# Editing a minibinder against a Paenibacillus carrier domain

A tyrosine is the only aromatic residue at this site on a carrier domain-containing protein from Paenibacillus. Aspartates, small polar residues and aliphatic side chains make up most of its surroundings. The binder has 94 residues. All structures, and all gains, losses and ties reported here, are computed estimates rather than measurements.

Target: MNEELVQKLKEVFSKNGVSISEDDRDMSIDDFFGMDSITYVQILNQIASDFGIKINDADLLSGDLTTFNNILQFINQKQMTNEVR

Starting binder: SEEEEEKEKILEEILEIAKEVRREVAEKVIEKYLEELLESGESDEEVERKIKKVLFSMFRILLLSVVNKFKDDPESFDREKAREILEDFLDKIN

This is the structural model for those sequences.
Amino acid sequence: MNEELVQKLKEVFSKNGVSISEDDRDMSIDDFFGMDSITYVQILNQIASDFGIKINDADLLSGDLTTFNNILQFINQKQMTNEVR
Amino acid sequence: SEEEEEKEKILEEILEIAKEVRREVAEKVIEKYLEELLESGESDEEVERKIKKVLFSMFRILLLSVVNKFKDDPESFDREKAREILEDFLDKIN
């Protein structure tokens, strides 16, 4: 379950030109990767589409989307909420 | 669906506009904050990096907000209006 999610998320980053290694999963995406803001939003939008969740600007302000691992946790929590519907 | 295809086209339009204005946004934020950061005594390269980090952090929040706004209401999408929203960001940094 978690490994399947990890591979799917790595694929989203890879499709947008970002390779995430195991050593990089806790690194700040904008500090370490120098990620362009446009690419970052493209990745978040693809995540929203591929995982069936919503990502709002408030979610960015919370700091939950700053690392690969934080994004994994965010997706997992959001998917559990959507499945309760 | 046709609605999902329209939303993806709108996303692509917004991202293209963002690419067109990104350099202007970066240049104006550097100009605005450069004097304040130079008073800190750090090197020019360190100051520039910190300014860009702050700018890009703020710009991505605005960009996601614009994307979500027009994904939720595709009929309201107007390329020039989206550009104005992104460019108004430069005035609000002040």

In the starting model, binder helix 1 meets target I38, Q42 and N45 and forms a salt bridge to D36. Helix 2 runs from target D30 and D31, past S37 and Y40, to V41, I55, L60 and L61. Each mutant is built on the running best.

## S65→A

S65→A vs. the running best: predicted weaker. Binder S65, in helix 2, only grazes target D57, yet with alanine the complex cannot be modelled reliably. The hydroxyl may matter near that carboxylate, though so faint a contact hardly explains the result. Serine stays.

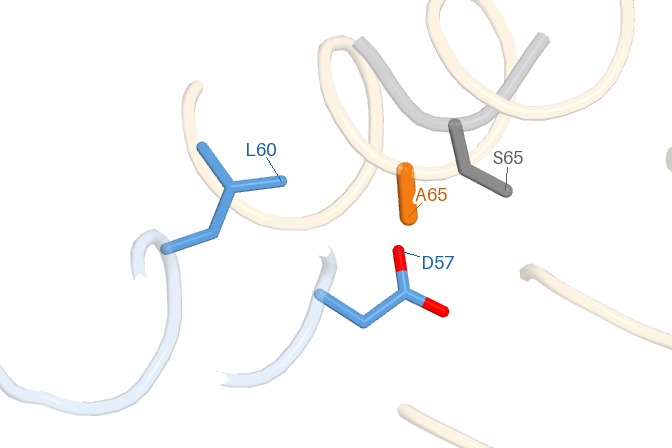
S65→A near target D57 and L60, with the old side chain gray, the new one orange and target residues blue. Each close-up shows one of several predicted models, with close polar atoms joined by dashes; the text follows the consensus of the predictions, so the two can differ.

## I61→P

The I61→P variant is predicted to bind more strongly. Proline, like isoleucine, rests against target L60 and L61. Binder F56 gains contact with target D30 and loses its backbone hydrogen bond to S37, while binder L64 reaches target N56. Proline may adjust helix 2 while still offering the leucines a nonpolar surface. The edit carries forward.

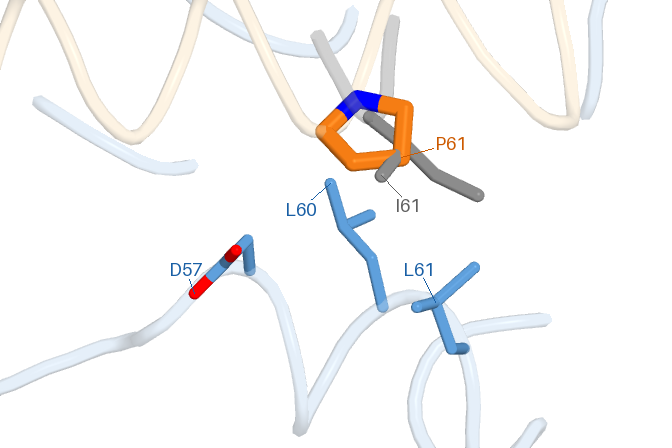
I61→P with target D57, L60 and L61.

## E24→R

Entry note: the E24→R variant is predicted to bind more tightly than the running best. Neither side chain at this helix 1 position holds a contact with the target. Any benefit is presumably indirect, perhaps from added positive charge near an acidic partner. R24 is kept.

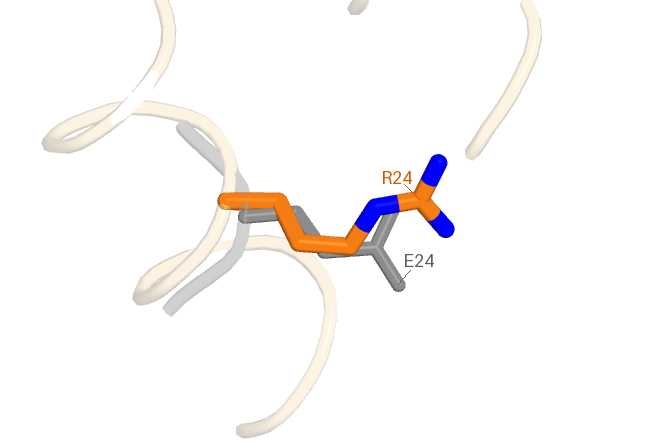
E24→R, with no target residue close enough to draw.

## R60→H and V67→I

The binder with R60→H and V67→I is expected to underperform the running best. In helix 2, histidine gives up arginine's salt bridge to target D30 and contact with L60, instead hydrogen-bonding to S37 and touching V41. Position 67 only brushes target V41 and N45 either way. Binder A18 and L63 lose target I38. The two edits cannot be separated, and both are dropped.

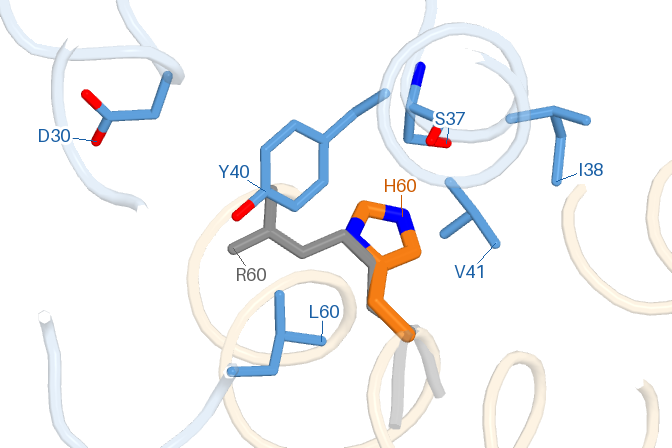
R60→H with target D30, S37, I38, Y40, V41 and L60.

## R60→S

When R60→S is applied, the modelled binding should strengthen. Serine also forfeits the salt bridge to target D30, retaining only the contact with Y40. Binder F56, however, now spreads across target M35, D36 and Y40. A small neighbor plausibly gives the ring room to settle, which may be worth more than the ion pair. S60 joins the running best.

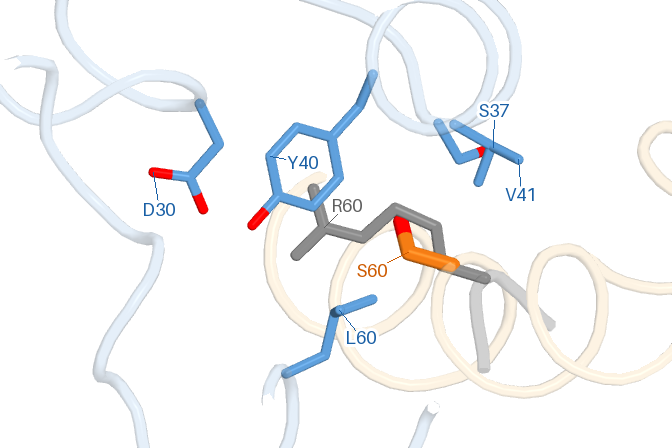
R60→S with target D30, S37, Y40, V41 and L60.

## D72→G

The D72→G variant is a drop, with worse predicted binding. Neither residue engages the target consistently. Elsewhere, binder L11 gains contact with target N45, and binder P61 loses target D57. Glycine may loosen this part of helix 2.

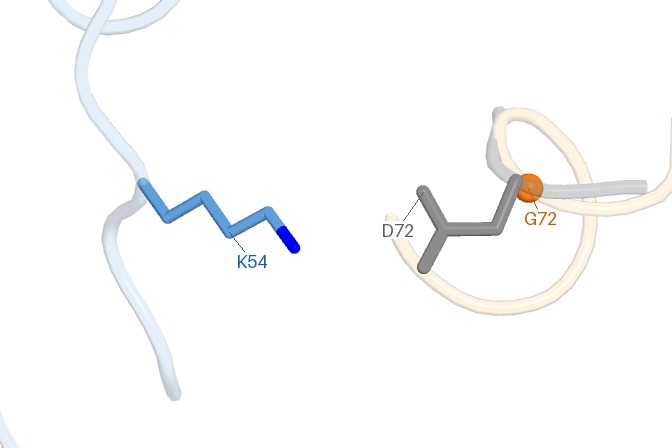
D72→G near target K54.

## S60→P

S60→P vs. the running best: computed to be weaker. Proline keeps target Y40 and adds S37, while binder F59 reaches target I38. Extra contact and small size are apparently not enough. Proline lacks serine's hydroxyl and backbone NH, and placing it beside binder P61 may strain the helix. Serine stays.

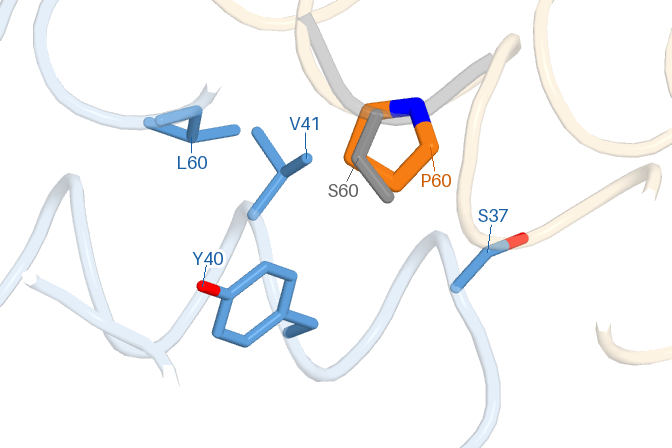
S60→P with target S37, Y40, V41 and L60.

## K52→H and K71→L

The variant with K52→H and K71→L is expected to bind more strongly. Both edits lie in helix 2. K52 has no lasting contact, whereas histidine lies against target D30 and hydrogen-bonds to its backbone. L71 loses lysine's hydrogen bond to target N45. Binder K53 gains a salt bridge to target D30, and binder F56 reaches target I29. A better grip around D30 may outweigh the lost bond, but neither edit is isolated. Both carry forward.

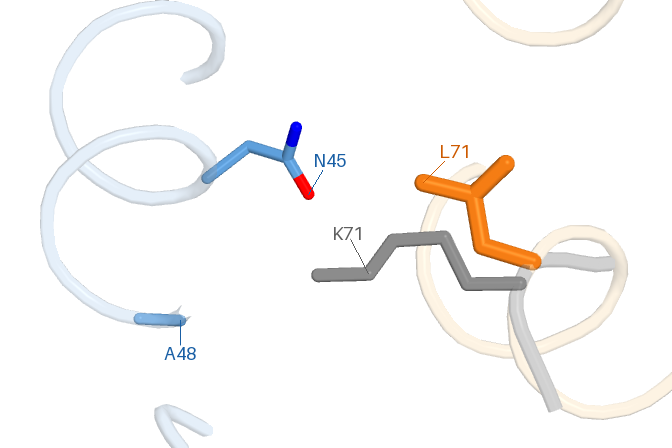
K71→L with target N45 and A48.

## D72→W

Entry note: the D72→W variant is predicted to bind about as tightly as the running best. Tryptophan leans on target K54, which aspartate only skims, and binder H52 adds a hydrogen bond to the backbone of target M35. Added bulk here seems to buy nothing, so D72 remains.

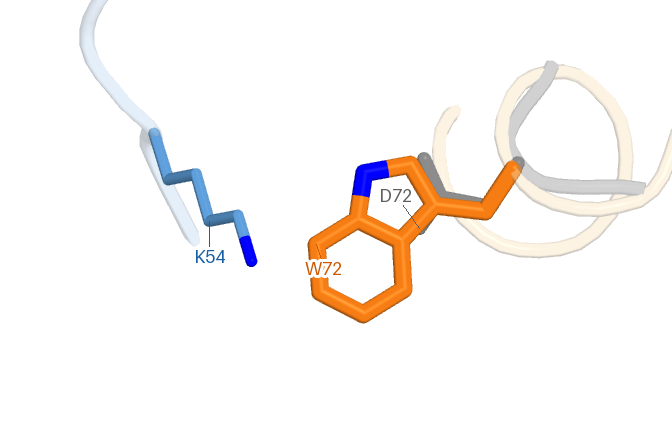
D72→W beside target K54.

## K19→R and L55→V

The binder with K19→R and L55→V is expected to outbind the running best. In helix 1, arginine lies along target I38 as lysine does. In helix 2, position 55 stays at the fringe of target S37. Binder H52 gains a hydrogen bond to the backbone of target M35, while binder A18 loses target I38. That bond also appears with D72→W, without benefit, so the contacts leave the gain unexplained. Both edits are kept.

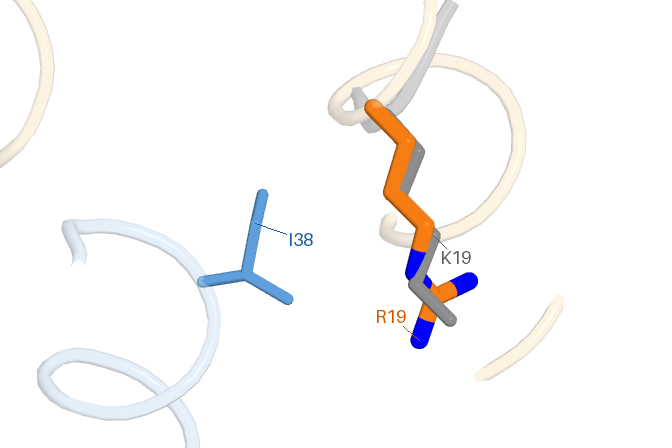
K19→R against target I38.

## R22→D

When R22→D is applied, predicted binding should stay about the same. Arginine in helix 1 touches target D36. Aspartate places a like charge beside D36 but picks up I38. The repulsion may be mild or offset by the new contact. R22 stays.

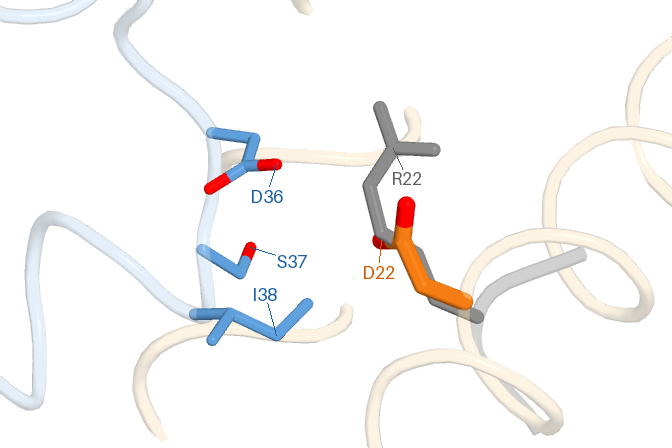
R22→D with target D36, S37 and I38.

## A18→G and L34→G

The variant with A18→G and L34→G shows no predicted gain or loss. In helix 1, position 18 remains marginal to target I38, and position 34 has no persistent contact. Binder H52 adds contact with target D36. Neither removed side chain seems central to the interface, and neither edit is adopted.

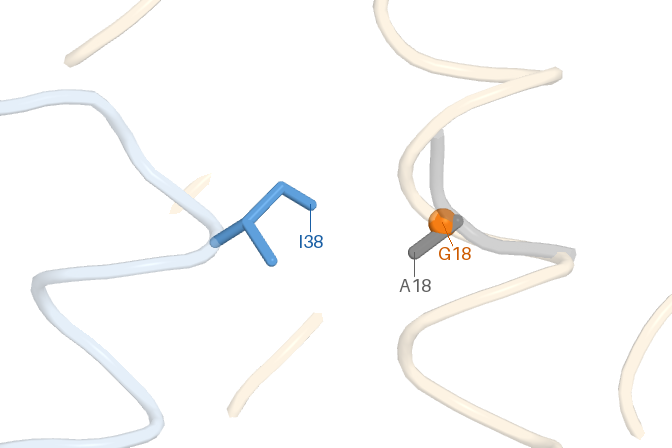
A18→G near target I38.

## R22→D and L34→G

R22→D with L34→G vs. the running best: equivalent in prediction. D22 again sits near the like charge of target D36 and touches I38, while G34 makes no regular contact. This supports the inference that both positions are tolerant. The running best is unchanged.

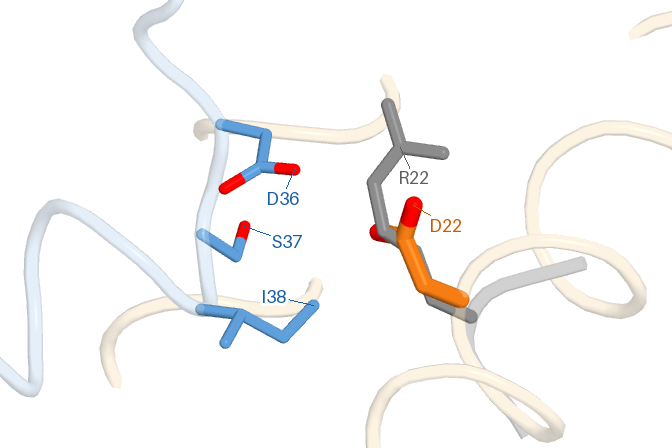
R22→D with target D36, S37 and I38.

## H52→I and F56→K

The variant with H52→I and F56→K is predicted to bind far less strongly. Isoleucine cannot supply histidine's hydrogen bonds to the backbone of target D30 and M35. K56 takes those over and still touches D36 and S37, but loses the ring's contact with Y40. Binder F59 and S60 also let go of target S37, and binder V67 of target V41. Replacing the hydrogen bonds apparently cannot make up for a broad aromatic surface, although either edit may contribute. Both are dropped.

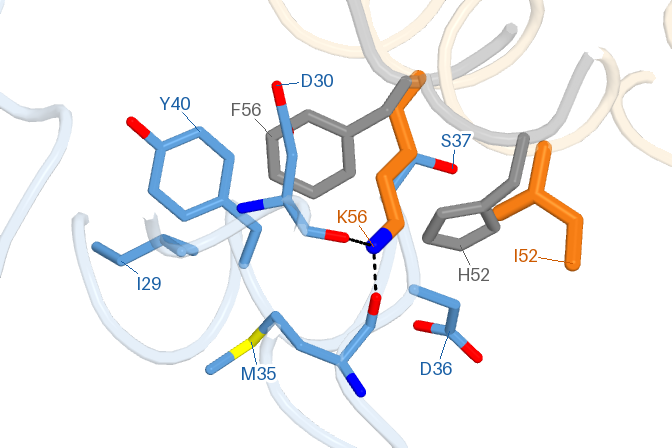
F56→K and H52→I with target I29, D30, M35, D36, S37 and Y40.

## F59→K and L63→E

Entry note: the variant with F59→K and L63→E is predicted to bind far less tightly than the running best. In helix 2, F59 rests on target S37, and L63 covers target I38 and V41. With both charged, no dependable binding arrangement emerges. Burying charge against this largely nonpolar surface is a likely cost, though the share of each edit is unknown. Neither is kept.

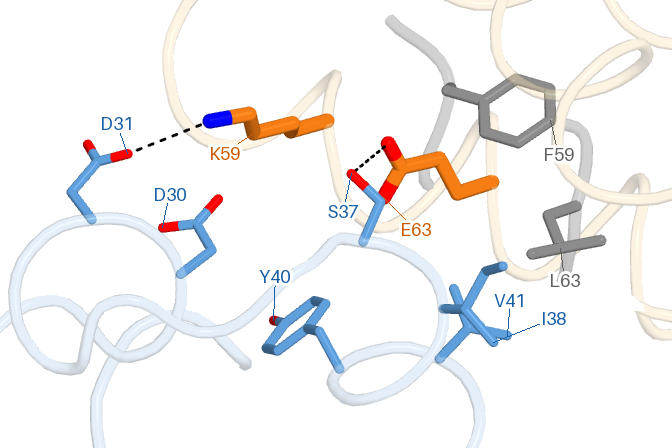
L63→E and F59→K with target D30, D31, S37, I38, Y40 and V41.

## N68→Q

The binder with N68→Q is expected to underperform the running best. From helix 2, both amides hydrogen-bond to the backbone of target I55. The contacts show no difference, but the longer, more flexible glutamine may pay more to hold the same bond. N68 stays.

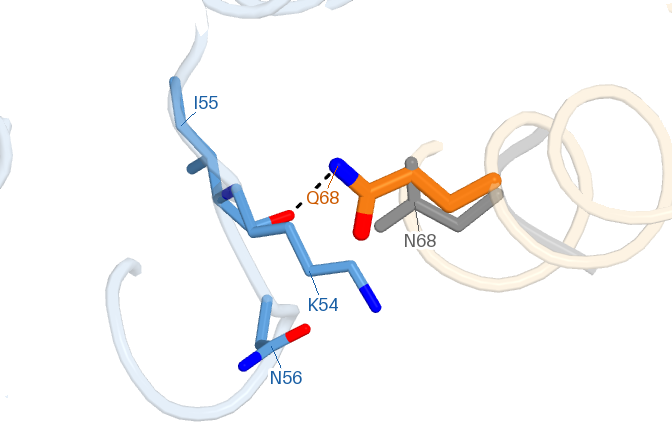
N68→Q with target K54, I55 and N56.

## E46→Q

When E46→Q is applied, modelled binding should persist about unchanged. Neither residue at this helix 2 position keeps in touch with the target, and removing the charge brings no evident benefit. E46 remains.

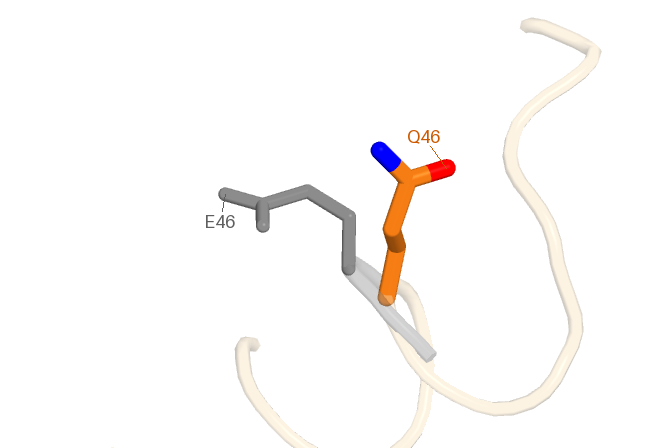
E46→Q, with no target residue near enough to show.

## L63→V

The L63→V variant brings no predicted gain or loss. Valine keeps target V41 but no longer reaches I38. A shorter nonpolar side chain apparently suffices here. The running best retains leucine.

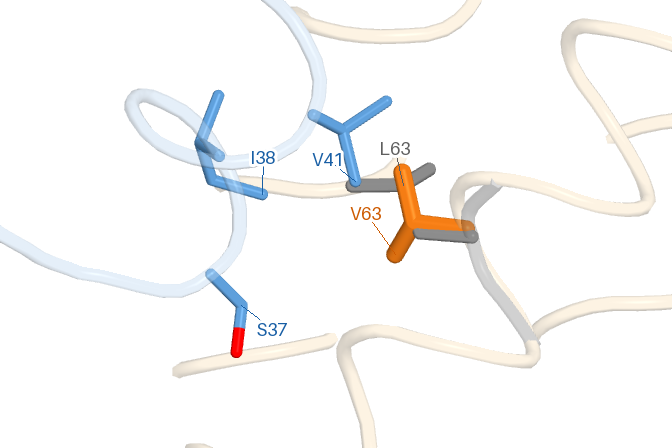
L63→V with target S37, I38 and V41.

## The final design

The overall best carries K19→R, E24→R, K52→H, L55→V, R60→S, I61→P and K71→L. It is predicted to bind far better than the start, with a confidently modelled interface.

Final binder: SEEEEEKEKILEEILEIAREVRRRVAEKVIEKYLEELLESGESDEEVERKIHKVVFSMFSPLLLSVVNKFLDDPESFDREKAREILEDFLDKIN

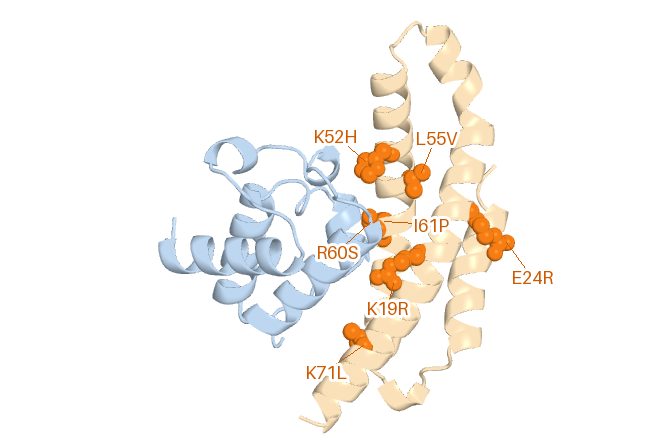
The final complex, with the target pale blue, the binder pale orange and side chains that differ from the start as orange spheres.

## What this target wants

The predictions favor an interface carried mainly by binder helix 2. An aromatic ring at binder position 56 spans the target from D30 to Y40, helped by a small, polar serine at 60 that hydrogen-bonds to target S37. Binder H52 bonds to the backbone of target D30 and M35, while positive R49 and K53 pair with the acidic D30–D31 patch.

Further along, the models favor nonpolar side chains: binder F59 against target S37, P61 against L60 and L61, leucine or valine at 63 against V41, and L64 against V41, I55 and L60. Binder S65 suits target D57, and the short amide of binder N68 suits the backbone of target I55. From helix 1, L15 and R19 cover target I38, and arginine is preferred to glutamate at 24 despite making no steady contact.

The predictions argue against replacing H52 and F56 together, charging 59 and 63 together, arginine or proline at 60, alanine at 65, glutamine at 68 and glycine at 72. More contact does not reliably improve predicted binding, and a salt bridge can be worth giving up when the neighboring residues fit better without it.